Tuning a Nanobody Against CyaY

A tryptophan in a β-strand is the landmark of this site on CyaY, a bacterial iron-sulfur cluster assembly protein. The site also takes in neighboring strands, loops and a stretch of helix.

Target: MDQHEFMQLADQCLARAAAWLEQLDPDEVDYLTGDGVLTMEFGDGSRFVLSRQSATSQIWLAASAAGLHYTYDAASRQWLDDKHGDQLFSRLNKLVADKLGHPVAQ

Starting nanobody: EVQLQESGGGLVQAGGSLRLSCAASGSISGINNMGWYRQAPGKQREVVAVIFSVGITAYVDSVKGRFTISRDNAKNTVYLQMNSLKPEDTAVYYCNVEFSDRDRPGEWGKGTLVTVSS

Modelled complex:
């Protein structure tokens, strides 16, 4: 994957995550977007970070000391975990729901 | 331009410790994260640990509890404390920097060799 294509897909991924977080209750999870970074902040002061990593053409999710990294799969058009093939947005939804203690919208 | 200078690699016995350093100099504004990656012979380069500008750290599972990444903002230097080293940790370790500006590509250091003998 060339660098231009990666950056375009990664920006779309971060925008999709932001759009999803906007649907949630801001009193439970707030978020801040920066250039190439999305930071989620929870009521207990803890944070998750979703960031592009051009060095490896990956999206990195830092959640509760877990480092999860995802590579874009052109065939499925999804960001997949390099170990288990789990989809980024499925994992992110579960991590946020676990942090909040209840299910959240998809 | 940013220059990355790694140091601290070497030969160590299994169970031992090493501390890697990576000093960033030059055009260092706008760093989003810095991190350590490694490449063993015949394998692809893999992420080891990353520290974000907001202070959050993340690790690959195989090094959790053994490796600690930290940063000295005054020196623009990141460290990787590697404890309880295993032969499987043998690799060239590369420092990397990512910038917030999407039009600015990240940079790599030249690497430092870590060899863990049994």

All structures and binding effects described here were computed, and none was tested experimentally. Residues are numbered sequentially along each chain, without an antibody numbering scheme. Each variant was made from, and compared with, the best nanobody so far, called the working design.

The first variant combined Asn33Gln in CDR1 with Glu98Leu in CDR3. The starting nanobody had no reliable pose, so neither original residue had known partners. Predicted affinity fell. The variant also lacked a reliable pose, leaving no contacts to explain the result.

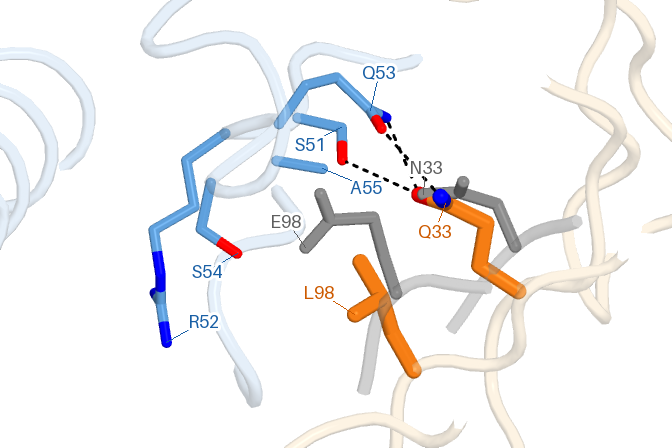
Asn33Gln and Glu98Leu near target Ser51 to Ala55, with old side chains gray, new ones orange and target residues blue. Dashes in these pictures mark polar contacts in a single prediction; the discussion ignores those that don't recur across predictions.

Val54Ile lengthened a CDR2 side chain whose partners were likewise unknown. The calculation favored it, and it became the working design. A pose emerged, with Ile54 grazing target Thr39, Arg47 and Val49. The extra carbon may have helped it reach these strands.

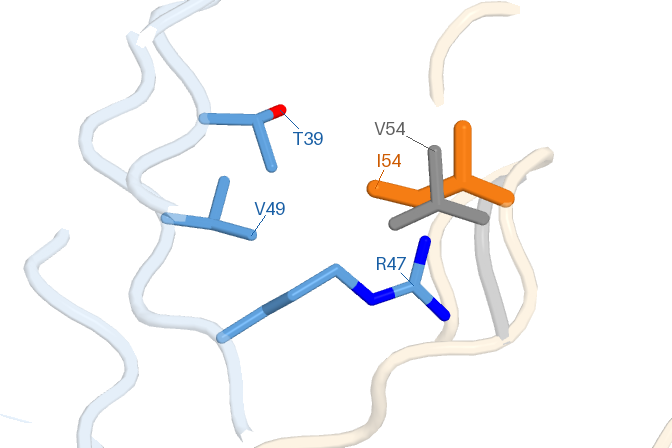
Val54Ile with target Thr39, Arg47 and Val49.

Ile56Gln replaced a CDR2 residue that rested against target Arg47 and Val49. The variant was predicted to bind much more weakly and had no dependable pose. A polar amide probably suited the valine and the arginine's hydrocarbon stem poorly.

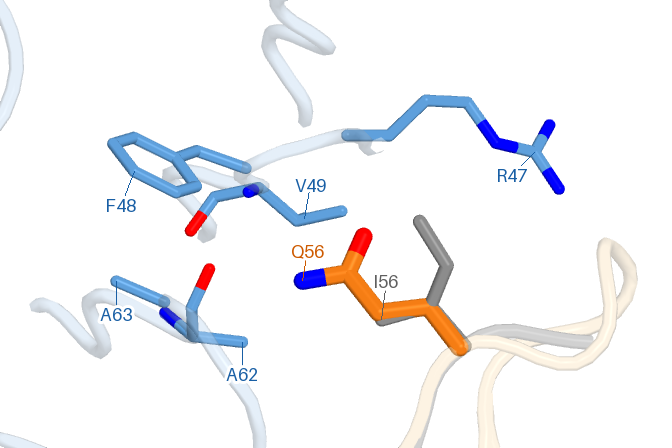
Ile56Gln overlaid on the earlier pose, near target Arg47, Val49 and Ala62.

Ser100Ala removed a hydroxyl from a CDR3 residue joined to target Arg52 by a backbone hydrogen bond. Predicted affinity hardly moved. Alanine kept the bond, suggesting that the hydroxyl was dispensable.

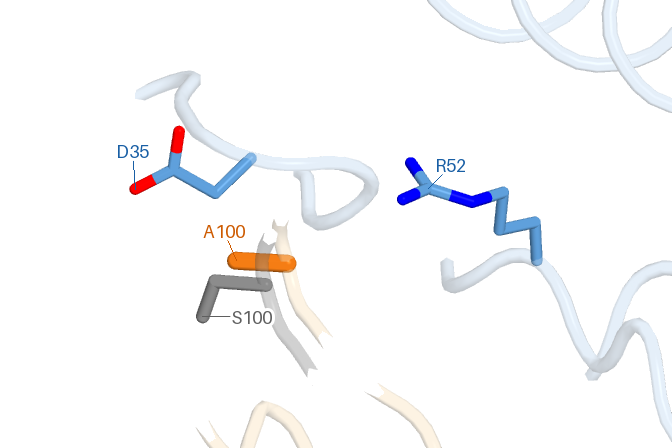
Ser100Ala with target Asp35 and Arg52.

Glu98Thr shortened a residue that packed against target Gln53 and Ser54 and hydrogen-bonded to Ser54 and the backbone of Ser54 and Ala55. The calculation strongly disfavored it. No reliable pose remained, perhaps because a short, neutral side chain could not hold this loop.

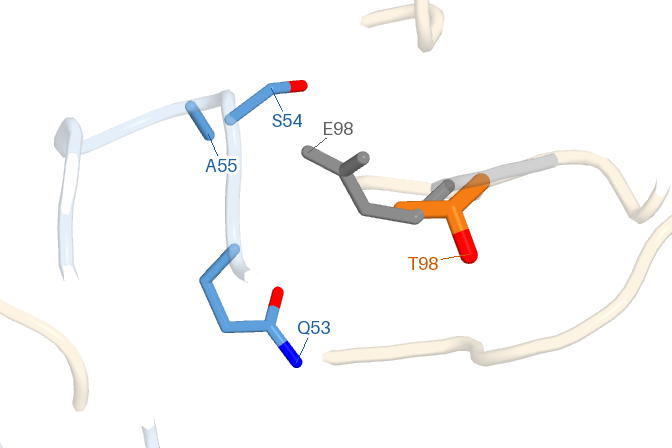
Glu98Thr overlaid on the earlier pose, with target Gln53, Ser54 and Ala55.

Phe52Leu in CDR2 came with Asp101Leu in CDR3. The phenylalanine lay against target Val49 and Ser51, while the aspartate sat near the like charge of target Asp35. Predicted affinity fell sharply, and the pose became uncertain. Losing the ring may have outweighed any relief of repulsion, although the mutations were not separated.

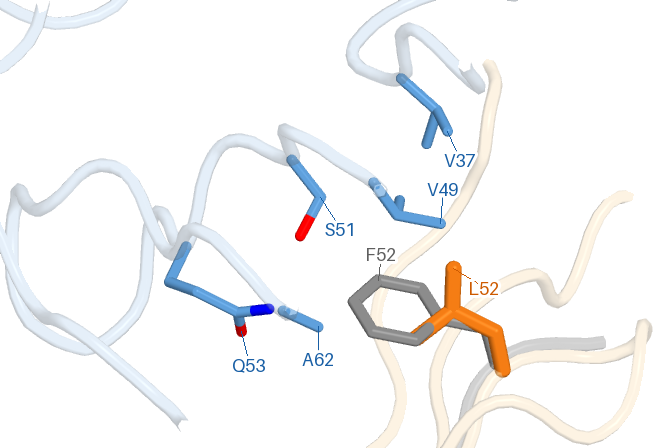
Phe52Leu near target Val49 and Ser51.

Ser100Thr added a methyl group at the position that bonded to target Arg52. The computed effect was neutral. The backbone hydrogen bond persisted, as it had with alanine, so the choice among these small side chains seemed unimportant.

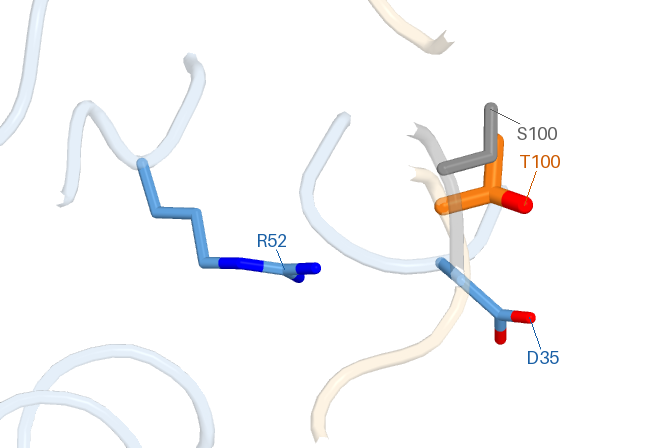
Ser100Thr with target Asp35 and Arg52.

Tyr59His in CDR2 was paired with Asp101His. Tyr59 bonded backbone to backbone with target Ala65 and Gly67, and Asp101 lay near target Asp35. Predicted binding was essentially unchanged, so neither was kept. His59 preserved the backbone bonds, His101 brushed target Asp35 and Arg52, and nanobody Asn33 gained a hydrogen bond to target Gln53. Removing the like charge brought no evident benefit in this combination.

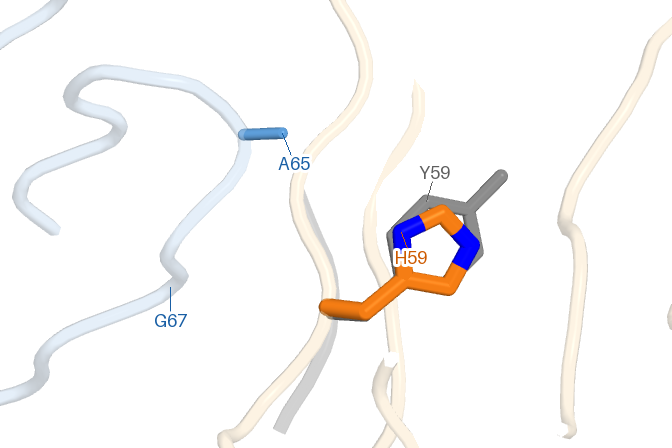
Tyr59His with target Ala65 and Gly67.

Glu98Gln put an amide in place of the carboxylate that engaged target Gln53 to Ala55. The change was computed to be highly unfavorable, leaving no trustworthy pose. Because glutamine is nearly the same size, the charged group, a strong hydrogen-bond acceptor, was probably what the loop needed.

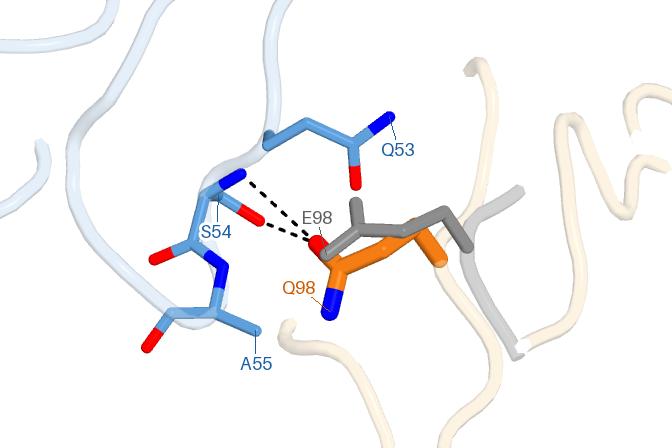
Glu98Gln with target Gln53, Ser54 and Ala55.

Ile56Val was combined with Gly106Pro in CDR3. Ile56 packed against target Arg47 and Val49, whereas Gly106 had no consistent partner. Predicted affinity rose greatly, and both entered the working design. Val56 retained the packing, and Pro106 settled against target Ala55. Nanobody Asn33 gained a hydrogen bond to target Gln53, while nanobody Tyr37 lost contact with target Thr56. Proline may have stiffened CDR3 while adding nonpolar surface, but neither mutation was tried alone.

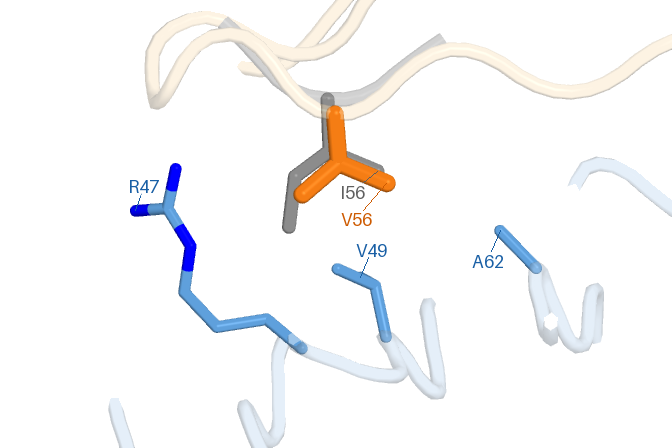
Ile56Val with target Arg47, Val49 and Ala62.

Glu98Thr was then tried in this new background, where the glutamate still bonded to target Ser54 and Ala55. Predicted affinity dropped steeply, and the pose was again unresolved. The recent gains apparently could not compensate for losing the carboxylate.

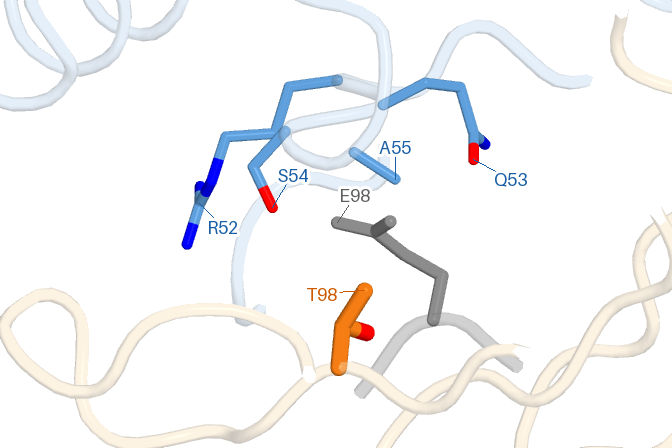
Glu98Thr with target Arg52 to Ala55.

Arg102Trp replaced a CDR3 residue that packed against target Met7 and formed a salt bridge with target Asp11, while lying close to the like-charged target Arg52. The variant was predicted to bind more weakly. Trp102 spread over target His4, Met7 and Gln8 and hydrogen-bonded to Asp11, and nanobody Val47 reached target His69. Broader contact seemed a poor exchange for the charge pair.

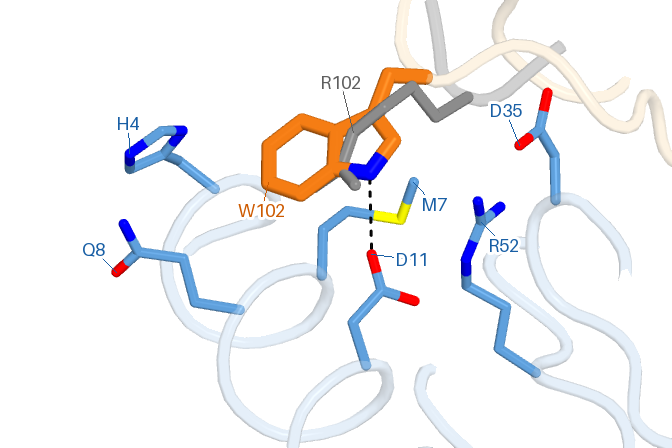
Arg102Trp near target His4, Met7, Gln8 and Asp11.

Ile54Glu accompanied Phe99Leu in CDR3. Ile54 rested on target Thr39, and Phe99 only skimmed target Arg52. The pair was heavily disfavored by the calculation and gave no reliable pose. A charge may have been unwelcome where isoleucine had packed, even with target Arg47 nearby, though Phe99Leu could also have contributed.

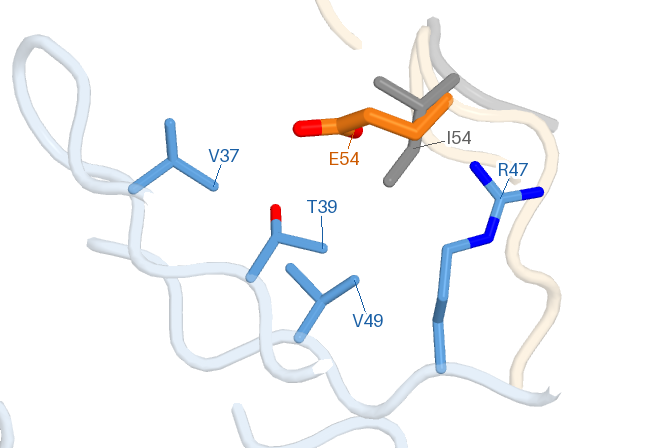
Ile54Glu overlaid on the earlier pose, near target Thr39, Arg47 and Val49.

Asn32Asp in CDR1 was joined by Asn96Tyr in CDR3. Asn32 hydrogen-bonded to target Ser51, and Asn96 lightly touched target Ala55. Together they were computed to be unfavorable. Asp32 merely brushed target Val37 and Ser51, and Tyr96 grazed target Gln53. Nanobody Tyr37 regained target Thr56, and nanobody Arg102 formed a salt bridge with target Asp35. The lost hydrogen bond or the bulkier Tyr96 may have offset those gains.

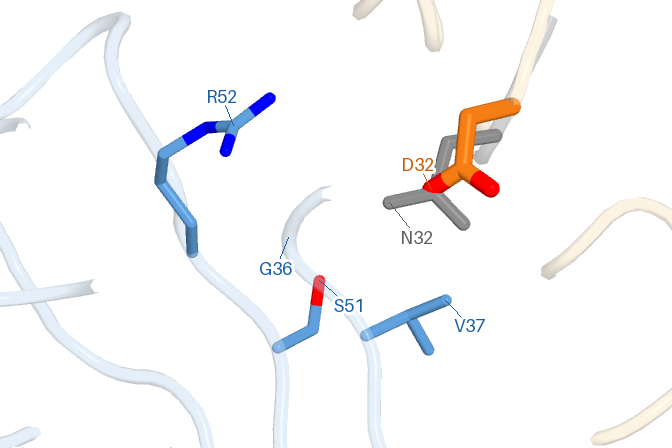
Asn32Asp near target Val37 and Ser51.

Thr57Ser removed a methyl group from a CDR2 residue in marginal contact with target Ala65. The variant was predicted to bind more tightly and became the working design. Ser57 made the same faint contact, so the interface offered no clear explanation.

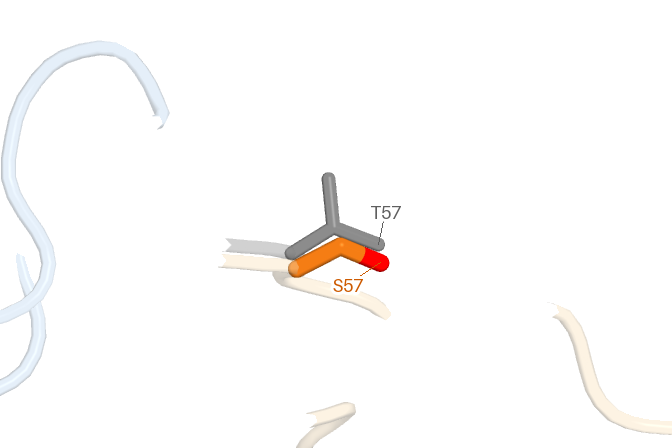
Thr57Ser, with no target residue close enough to be drawn.

Tyr59His was next combined with Arg102Tyr. Tyr59 made backbone bonds to target Ala65 and Gly67, and Arg102 engaged target Met7 and Asp11. Predicted affinity fell a long way. His59 kept its bonds and nanobody Ser100 gained packing against target Asp35, but Tyr102 retained only Met7. The missing salt bridge was the likelier cause, given the earlier tryptophan result, although this pair did not isolate it.

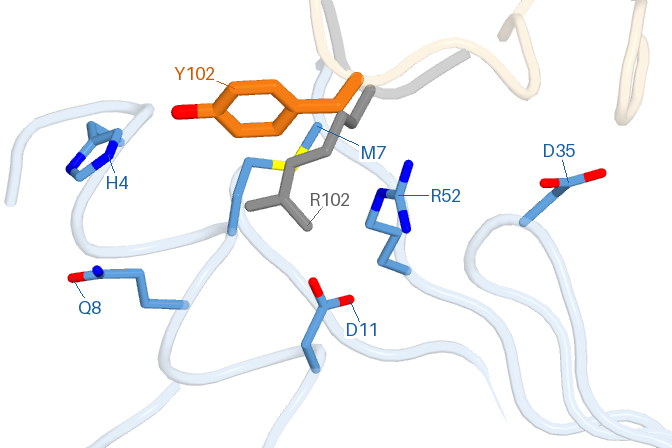
Arg102Tyr near target Met7 and Asp11.

Asn32Phe and Pro106Ile altered a hydrogen-bond partner of target Ser51 and a residue lying against target Ser54 and Ala55. The calculation strongly disfavored the variant, and its pose was indeterminate. Crowding by phenylalanine, loss of proline's rigidity, or both could have been responsible.

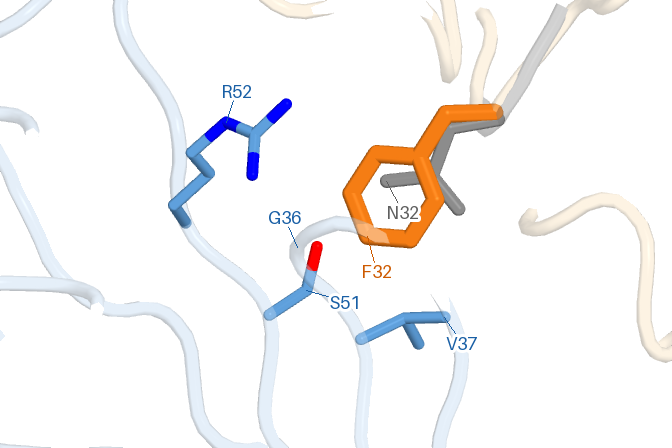
Asn32Phe overlaid on the earlier pose, near target Val37 and Ser51.

Ser29Phe enlarged a CDR1 residue with no lasting target contact. Predicted affinity stayed about level, and serine was retained. The ring found no steady partner either, presumably because it lay outside the interface.

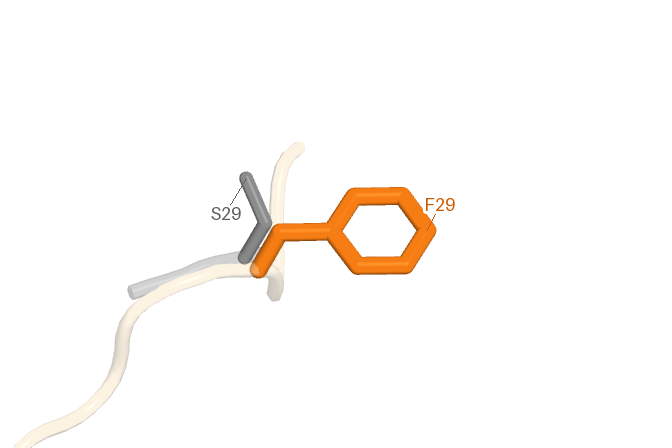
Ser29Phe, with no target residue close enough to be drawn.

Phe52Tyr was paired with Ser100Ala. Phe52 packed against target Val49 and Ser51, and Ser100 made its backbone bond to target Arg52. The pair was computed to be favorable and was carried forward. Tyr52 kept the packing and hydrogen-bonded to Ser51, which lost its bond to nanobody Asn32, while Ala100 still held Arg52. In the nanobody framework, Tyr37 gained contact with target Trp60, and Val47 with target His69. Ser100Ala alone had been neutral in an earlier background, making tyrosine the more plausible source of the gain.

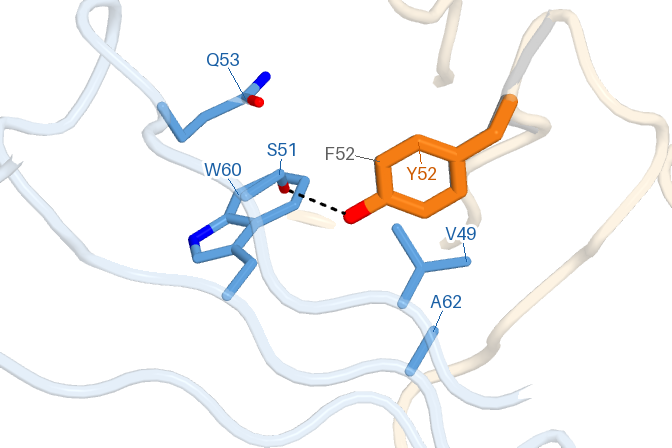
Phe52Tyr near target Val49, Ser51 and Trp60.

This was the best design overall, carrying Phe52Tyr, Val54Ile, Ile56Val, Thr57Ser, Ser100Ala and Gly106Pro. It had a confidently modeled interface and was predicted to bind far more tightly than the starting nanobody.

Final nanobody: EVQLQESGGGLVQAGGSLRLSCAASGSISGINNMGWYRQAPGKQREVVAVIYSIGVSAYVDSVKGRFTISRDNAKNTVYLQMNSLKPEDTAVYYCNVEFADRDRPPEWGKGTLVTVSS

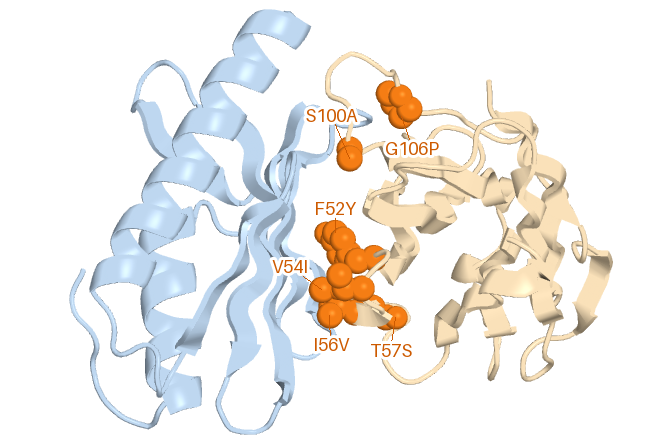
The final complex, with the target pale blue, the nanobody pale orange and side chains differing from the start as orange spheres.

Against CyaY, the predictions favored two charged anchors on the nanobody: Glu98 for the target's Ser54–Ala55 loop and Arg102 for helical Asp11. Over the target strands bearing Thr39, Arg47, Val49 and Ser51, they favored branched nonpolar side chains at nanobody positions 54 and 56 and an aromatic ring at 52, probably best as tyrosine. Nanobody Tyr37, Val47 and Val50 covered target Trp60, while Pro106 and Trp108 lay against target Ala55.

Nanobody positions 59 and 100 bonded through backbone and appeared more tolerant, and serine was preferred to threonine at 57 for unclear reasons. The predictions argued against neutral residues at 98, aromatic replacements at 102 and glutamine at 56. On the weaker evidence of paired mutations, they also discouraged leucine at 52, a negative charge at 54 and replacing Asn32 or Pro106.